# Substitutions at the interface of a CheW minibinder

The binding site on CheW, a chemotaxis protein from a Clostridia bacterium, poses a mixed chemical problem. Its aliphatic, proline and aromatic side chains lie beside several acidic ones, so a binder has to cover nonpolar surface without burying unpaired charge.

Target sequence: MEQFVVFKLGQEEYGLDILKVQEIIRPFKPVKLPNSPDYVLGIIDLREEIIPIIDLKRFLNLGSLAETEETRIIVLKQNEHALGILVDEVEEVLRIDQQKITSSGDFEHNLNKEFIYGIAKVEGRLIVLLDLATVI

Starting minibinder, 63 residues: MEFDISNEAYLKKAYKEAEKFLEENGNATAEEYRAYLKSKGYSEREVRYMAVVFYLLFHLRRQ

This is the structural model for those sequences.
Amino acid sequence: MEQFVVFKLGQEEYGLDILKVQEIIRPFKPVKLPNSPDYVLGIIDLREEIIPIIDLKRFLNLGSLAETEETRIIVLKQNEHALGILVDEVEEVLRIDQQKITSSGDFEHNLNKEFIYGIAKVEGRLIVLLDLATVI
Amino acid sequence: MEFDISNEAYLKKAYKEAEKFLEENGNATAEEYRAYLKSKGYSEREVRYMAVVFYLLFHLRRQ
């Protein structure tokens, strides 16, 4: 049984392994990097840690994010690397039984399968579980 | 060395170092780049900054 941070991109729910999440913060303005891709928002200095920030929705080709009071940055960490992802809203931490997780091949999806760990159907909710290890 | 993540001149330097390194070393790892930067005498904070720029230039450009 694994725990996931559940968040929204638009009206759809996504999850990330809680063990990869360092913290969740309110957005503040990143320093923009000239000539970077449009999904790169820039970098921030968080307690002497220098963290790249991306617009996850743009990165996944799911449209544009309009910042609201519910917008959050999820700071992911793997080994010595950190990456902040901007999301529309963070909902909860959810325990999802491995038996409820199926491969993405069972559902039609426009996402690049490289980033999909699986799909969970929990109490009528469809949650796309992401694996961003190759991005970190 | 007025390291400041908003300093445009330092950002340009970071881009140039990353591009030069990639041209000379191909598919080098981020750890190899960090070691290279340390050998050039950059401070630990400068290495962290430049490694992030390298990461954005190399990894995210693949997407």

All structures and outcomes here come from a computational model and, though plausible, remain untested by experiment. Each trial modifies the best design so far, called the incumbent, and is compared with it.

## Helix 3 and the N-terminal loop

Trial 1 combines E31K, R45M and L60E and is predicted to weaken binding. In the starting binder, Arg45 on helix 3 forms a salt bridge with target Asp45, Leu60 lies against target Tyr39, and Glu31 sits near the like-charged target Glu80. The variant cannot be placed reliably. Losing the bridge and charging a nonpolar contact may outweigh any relief of repulsion.

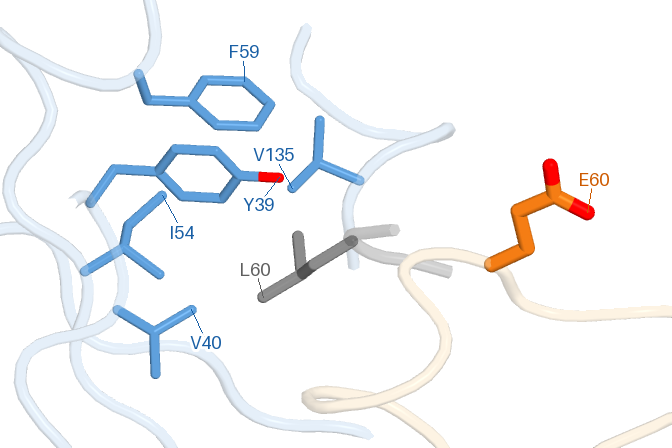
L60E, overlaid on the earlier pose near target Tyr39 and Phe59, with the old side chain gray, the new one orange and target residues blue. Each close-up shows one of several predicted models, with close polar atoms joined by dashes; the description keeps to bonds found in a majority of the models.

Trial 2, with I5V, R45H and R61L, is a predicted loss. Binder Ile5, in the N-terminal loop, covers target Val31 and Ile43 through Asp45, whereas binder Arg61 only grazes target Tyr39. No dependable pose emerges, but valine offers less surface, and the shorter, mostly neutral histidine probably cannot maintain the salt bridge.

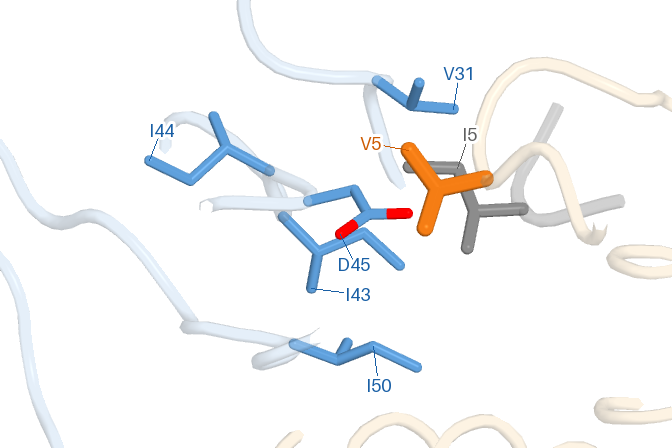
I5V beside target Val31, Ile43 and Ile44.

In trial 3, S6D, R45H and Y55L are predicted to be harmful. Binder Ser6 originally touches target Val31, while binder Tyr55 rests on target Pro52 and hydrogen-bonds to the backbone of target Val135 and Ile136. Leucine has no hydroxyl for such bonds, but the new pose is uncertain and the three effects cannot be separated.

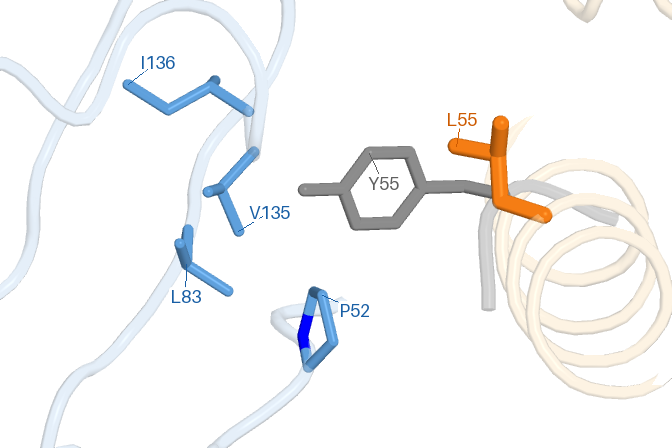
Y55L near target Pro52, Val135 and Ile136.

Trial 4 introduces I5H, A30L and Y55K, which are predicted to destabilize the complex. Binder Ala30 makes only marginal contact with target His81. Although the new contacts are unresolved, polar replacements at binder positions 5 and 55 plausibly suit their largely nonpolar partners poorly.

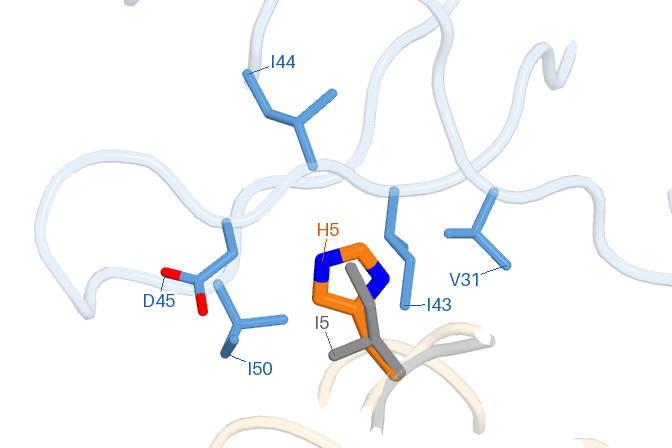
I5H beside target Val31, Ile43 and Asp45.

## The flanking helices and the nonpolar center

Trial 5 makes the single substitution A30V, a predicted gain. On helix 2, the alanine's faint contact with target His81 gives way to a valine with no persistent partner. Elsewhere, binder Glu31 gains a hydrogen bond to that histidine, and binder Arg45 and Leu57 reach target Glu48 and Leu33, respectively. The benefit appears indirect, perhaps through altered helix packing. A30V is carried forward.

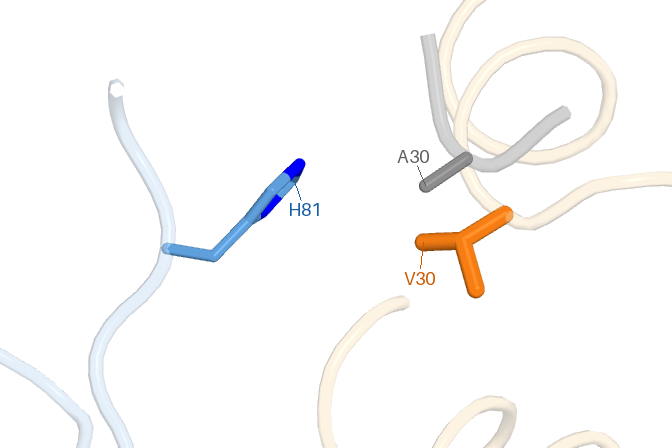
A30V near target His81.

Trial 6, comprising I5Y, S6V and L56Y, is predicted to weaken binding greatly. Binder Leu56 on helix 3 sits among target Leu33, Val40, Ile43 and Pro52. Tyrosine may be too large or polar for this patch, and may also crowd binder position 5, though the model settles on no clear arrangement.

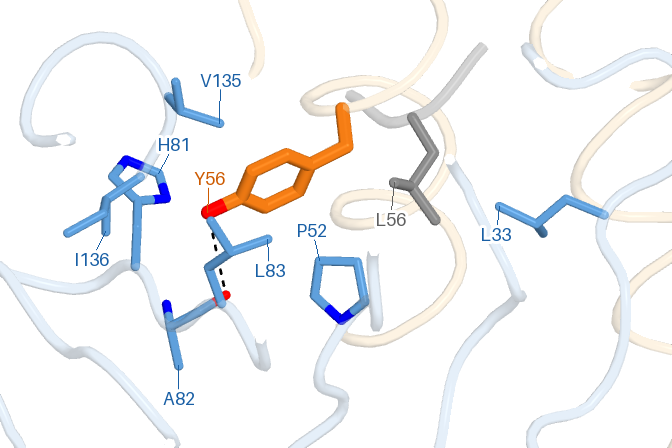
L56Y with target Leu33, Pro52 and Leu83.

In trial 7, K12E alone is predicted to be harmful. Neither residue at this helix 1 position holds a lasting target contact, yet binder Arg45 loses its packing against target Glu48, as does binder Arg61 against target Pro37. Direct contacts do not explain the loss; the charge reversal may be unfavorable near an acidic surface.

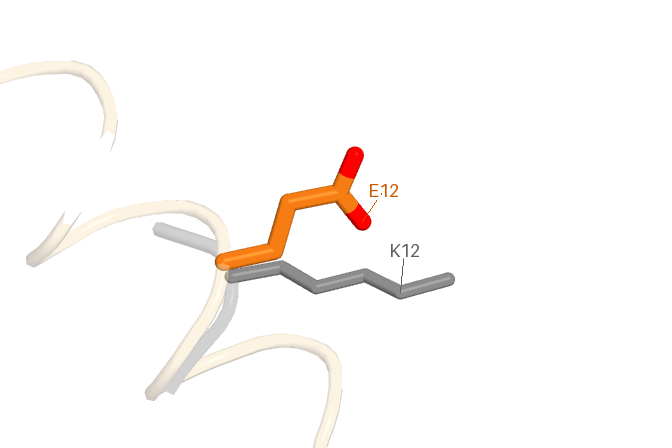
K12E, with no target residue close enough to be drawn.

Trial 8 brings together I5W, R48M and V52K, for a large predicted loss. Binder Val52 nestles against target Ile43, Ile50 and Pro52, while binder Arg48 only skims the interface. The variant has no reliable pose. Burying a lysine would probably be costly, and tryptophan may overfill the space that Ile5 occupies.

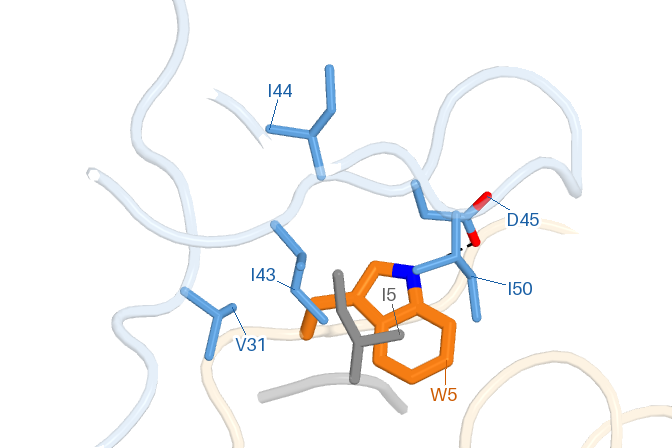
I5W beside target Val31, Ile43 and Ile50.

In trial 9, Y15A, Y55M and R61Q are predicted to be harmless, leaving binding about unchanged. Binder Ala15 gives up the tyrosine's packing and hydrogen bond with target Pro34. Binder Met55 loses a hydrogen bond to target Val135 but lies against target Pro52 and Ile136. Binder Gln61 stays on target Pro37, trading a hydrogen bond to target Asn35 for one to target Tyr39. New contacts, including a salt bridge from binder Arg34 to target Glu80, may compensate. Neither tyrosine appears essential, and the incumbent stays.

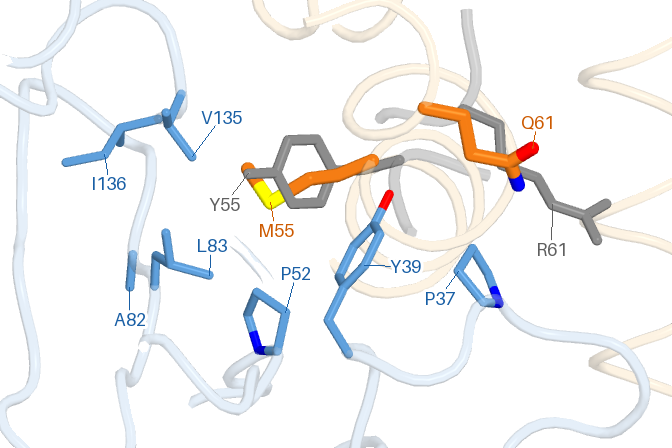
Y55M and R61Q with target Pro37, Tyr39, Pro52 and Ile136.

Trial 10 applies F3Y, S6Q and V52L and is predicted to destabilize the complex severely. Binder Phe3 and Ser6 have only glancing contacts in the incumbent, which points tentatively to position 52. Leucine preserves the nonpolar character there but may not fit against target Ile43, Ile50 and Pro52. The pose is too uncertain to confirm this.

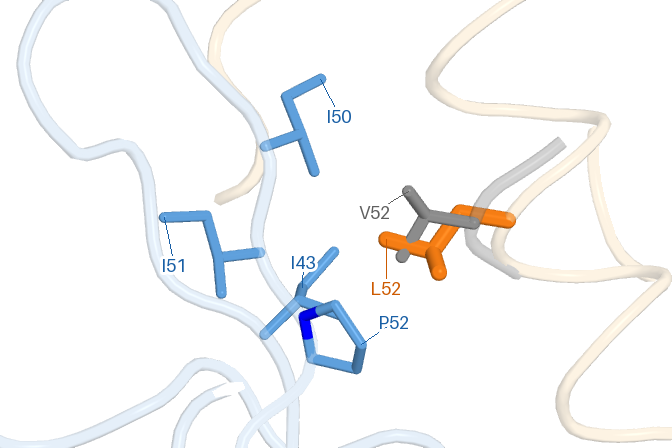
V52L against target Ile43, Ile50 and Pro52.

## The terminal loops and the acidic edge

Trial 11 tests L60E by itself, and the predicted loss is large. Binder Leu60, just beyond helix 3, lies against target Tyr39, and with glutamate the model no longer finds a convincing complex. A carboxylate is costly to strip of water and probably makes a poor partner for this aromatic surface.

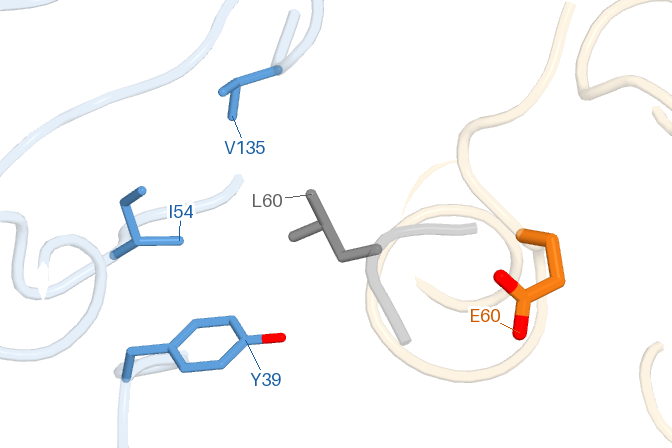
L60E, overlaid on the earlier pose near target Tyr39, Ile54 and Val135.

In trial 12, I5V, R48L and Y49I are predicted to weaken binding. Binder Tyr49 covers target Ile50, next to the strand segment that binder Ile5 contacts. Smaller side chains at both positions may leave this surface less well covered, although the variant's placement is unresolved.

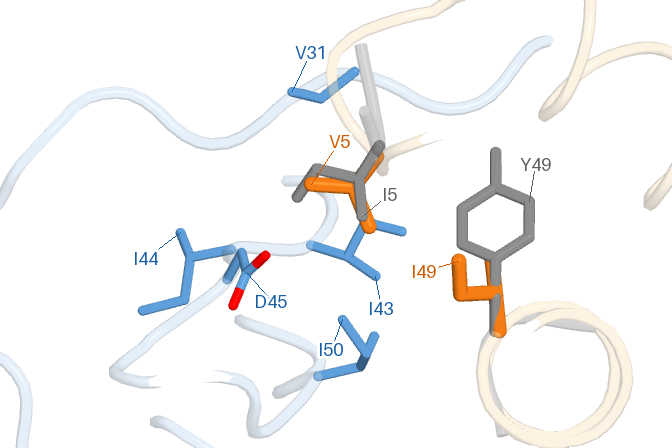
I5V and Y49I near target Val31, Ile43 and Ile50.

Trial 13, with I5F, L11I and Y49M, is predicted to be very harmful. Besides altering the same two positions, it changes binder Leu11, which rests on target Leu33 and Pro34. No trustworthy pose results. All three replacements are hydrophobic, suggesting that shape matters as well as nonpolar character.

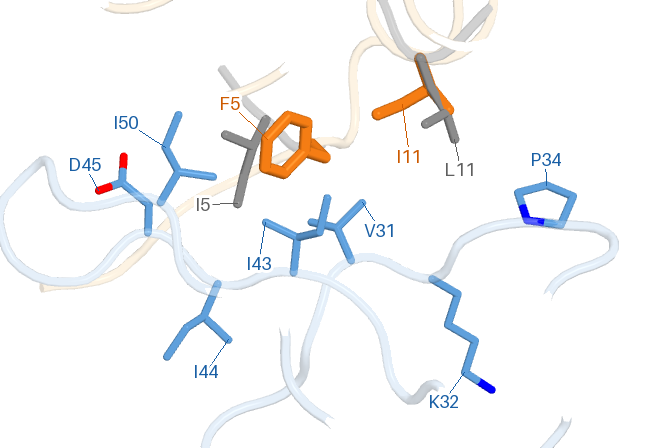
I5F and L11I, overlaid on the earlier pose near target Val31, Pro34 and Ile43.

Trial 14 combines Y15L, R45D and R48Y and is predicted to weaken binding sharply. Binder Arg45 pairs with target Asp45 and hydrogen-bonds to the backbone of target Glu48, so an aspartate here would probably be repelled. Leucine also cannot reproduce binder Tyr15's hydrogen bond, though trial 9 tolerates that loss. The new contacts cannot be assigned.

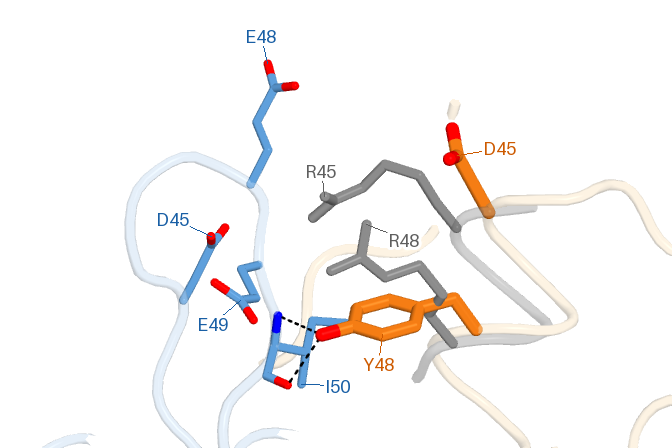
R48Y and R45D near target Asp45, Glu48 and Glu49.

## The Pro34 loop and the target's C-terminus

In trial 15, L11A, R34K and H59L are predicted to strengthen binding. Binder Ala11 retains only light contact with target Leu33 and Pro34, and binder Lys34 loses the arginine's hydrogen bond to target His81. Binder position 59 has no steady partner before or after.

Elsewhere, binder Val53 and Leu60 gain contacts with target Leu33 and Val135, respectively, and binder Arg62 pairs with target Asp38. Binder Ile5 loses some packing, and Tyr15 its hydrogen bond. The binder may be settling differently, but no single substitution can be credited. All three are carried forward.

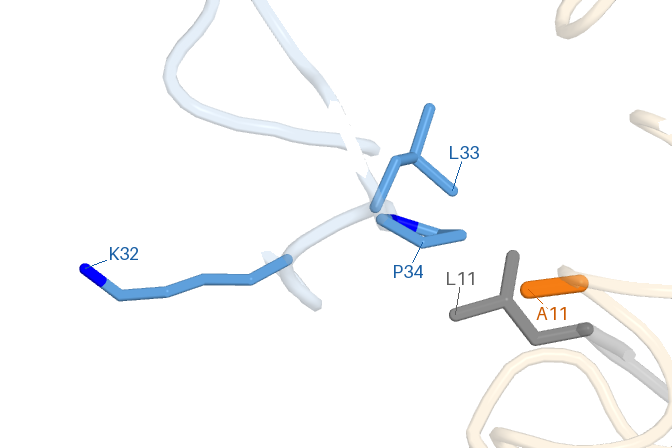
L11A beside target Lys32, Leu33 and Pro34.

Trial 16 adds Y15Q, E31S and Y55I, which together are predicted to be helpful. Binder Ile55 exchanges the tyrosine's hydrogen bonds to the target backbone for a purely packed contact with target His81 and Ile136. Binder position 15 shifts from target Asn35 to a light touch on Pro34, and binder Ser31 removes a negative charge near target Glu80.

Binder Leu56 now also reaches target Leu33 and Gly42, and binder Glu8 meets target Pro34, although the newly gained Leu60 and Arg62 contacts disappear. Closer central packing and reduced repulsion may both contribute. This variant becomes the incumbent.

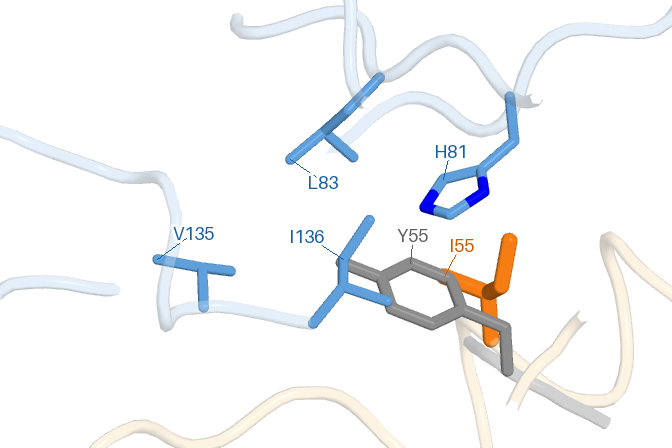
Y55I near target His81, Val135 and Ile136.

## The helix 3 face and its borders

Trial 17, made up of S31D, K34V and L56A, gives a large predicted loss. Binder Leu56 fills the space among target Leu33, Val40, Gly42, Ile43 and Pro52, a patch that alanine scarcely reaches. Binder Val53 and Leu59 also lose contacts, and position 34 loses its faint one with target Glu80. Binder Asp31 gains a hydrogen bond to target His81, but an underfilled center probably outweighs this and other gains.

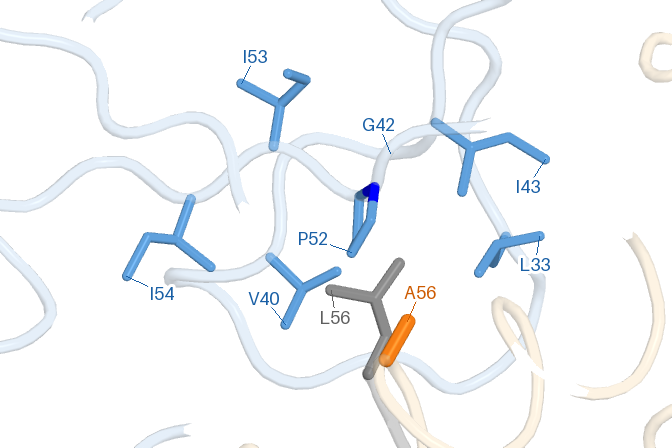
L56A among target Leu33, Val40, Gly42, Ile43 and Pro52.

In trial 18, A11E, R45M and Q63M are predicted to destabilize the complex markedly. In the incumbent, binder Arg45 bridges target Asp45 and Glu48, while binder Ala11 and Gln63 touch target Pro34 and Asn112, respectively. The variant's pose is undetermined, but methionine cannot form salt bridges, and glutamate may sit poorly against the proline.

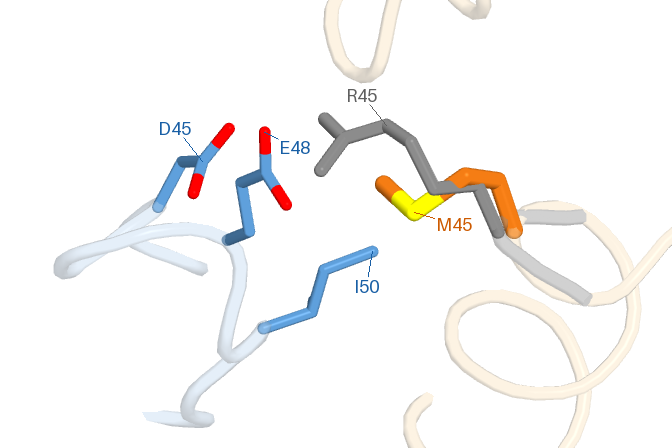
R45M near target Asp45, Glu48 and Ile50.

## What CheW asks of a binder

The best design is that of trial 16, a large predicted gain over the start. It carries L11A, Y15Q, A30V, E31S, R34K, Y55I and H59L.

Final sequence: MEFDISNEAYAKKAQKEAEKFLEENGNATVSEYKAYLKSKGYSEREVRYMAVVFILLFLLRRQ

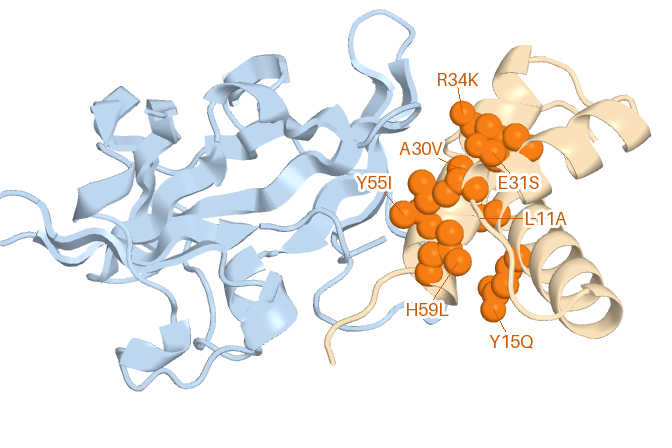
The final complex, with the target pale blue, the binder pale orange and side chains that differ from the start as orange spheres.

The predictions favor a closely fitted nonpolar face on binder helix 3. Leu56 occupies the patch around target Leu33, Val40 and Pro52, while the compact Val52 and aromatic Tyr49 cover target Ile43 and Ile50. Binder position 55 can meet target Ile136 with a nonpolar side chain and no hydroxyl. Around this core, the favored binder has isoleucine at 5, valine at 30, leucine at 60 against target Tyr39 and Phe59, and arginine at 45 opposite target Asp45 and Glu48.

The clearest choices to avoid are glutamates at binder positions 60 and 12, each predicted to be harmful alone. The predictions also disfavor replacing Ile5, Arg45 or Tyr49, enlarging or charging Val52, and making Leu56 much smaller or aromatic, although that evidence comes only from combined substitutions.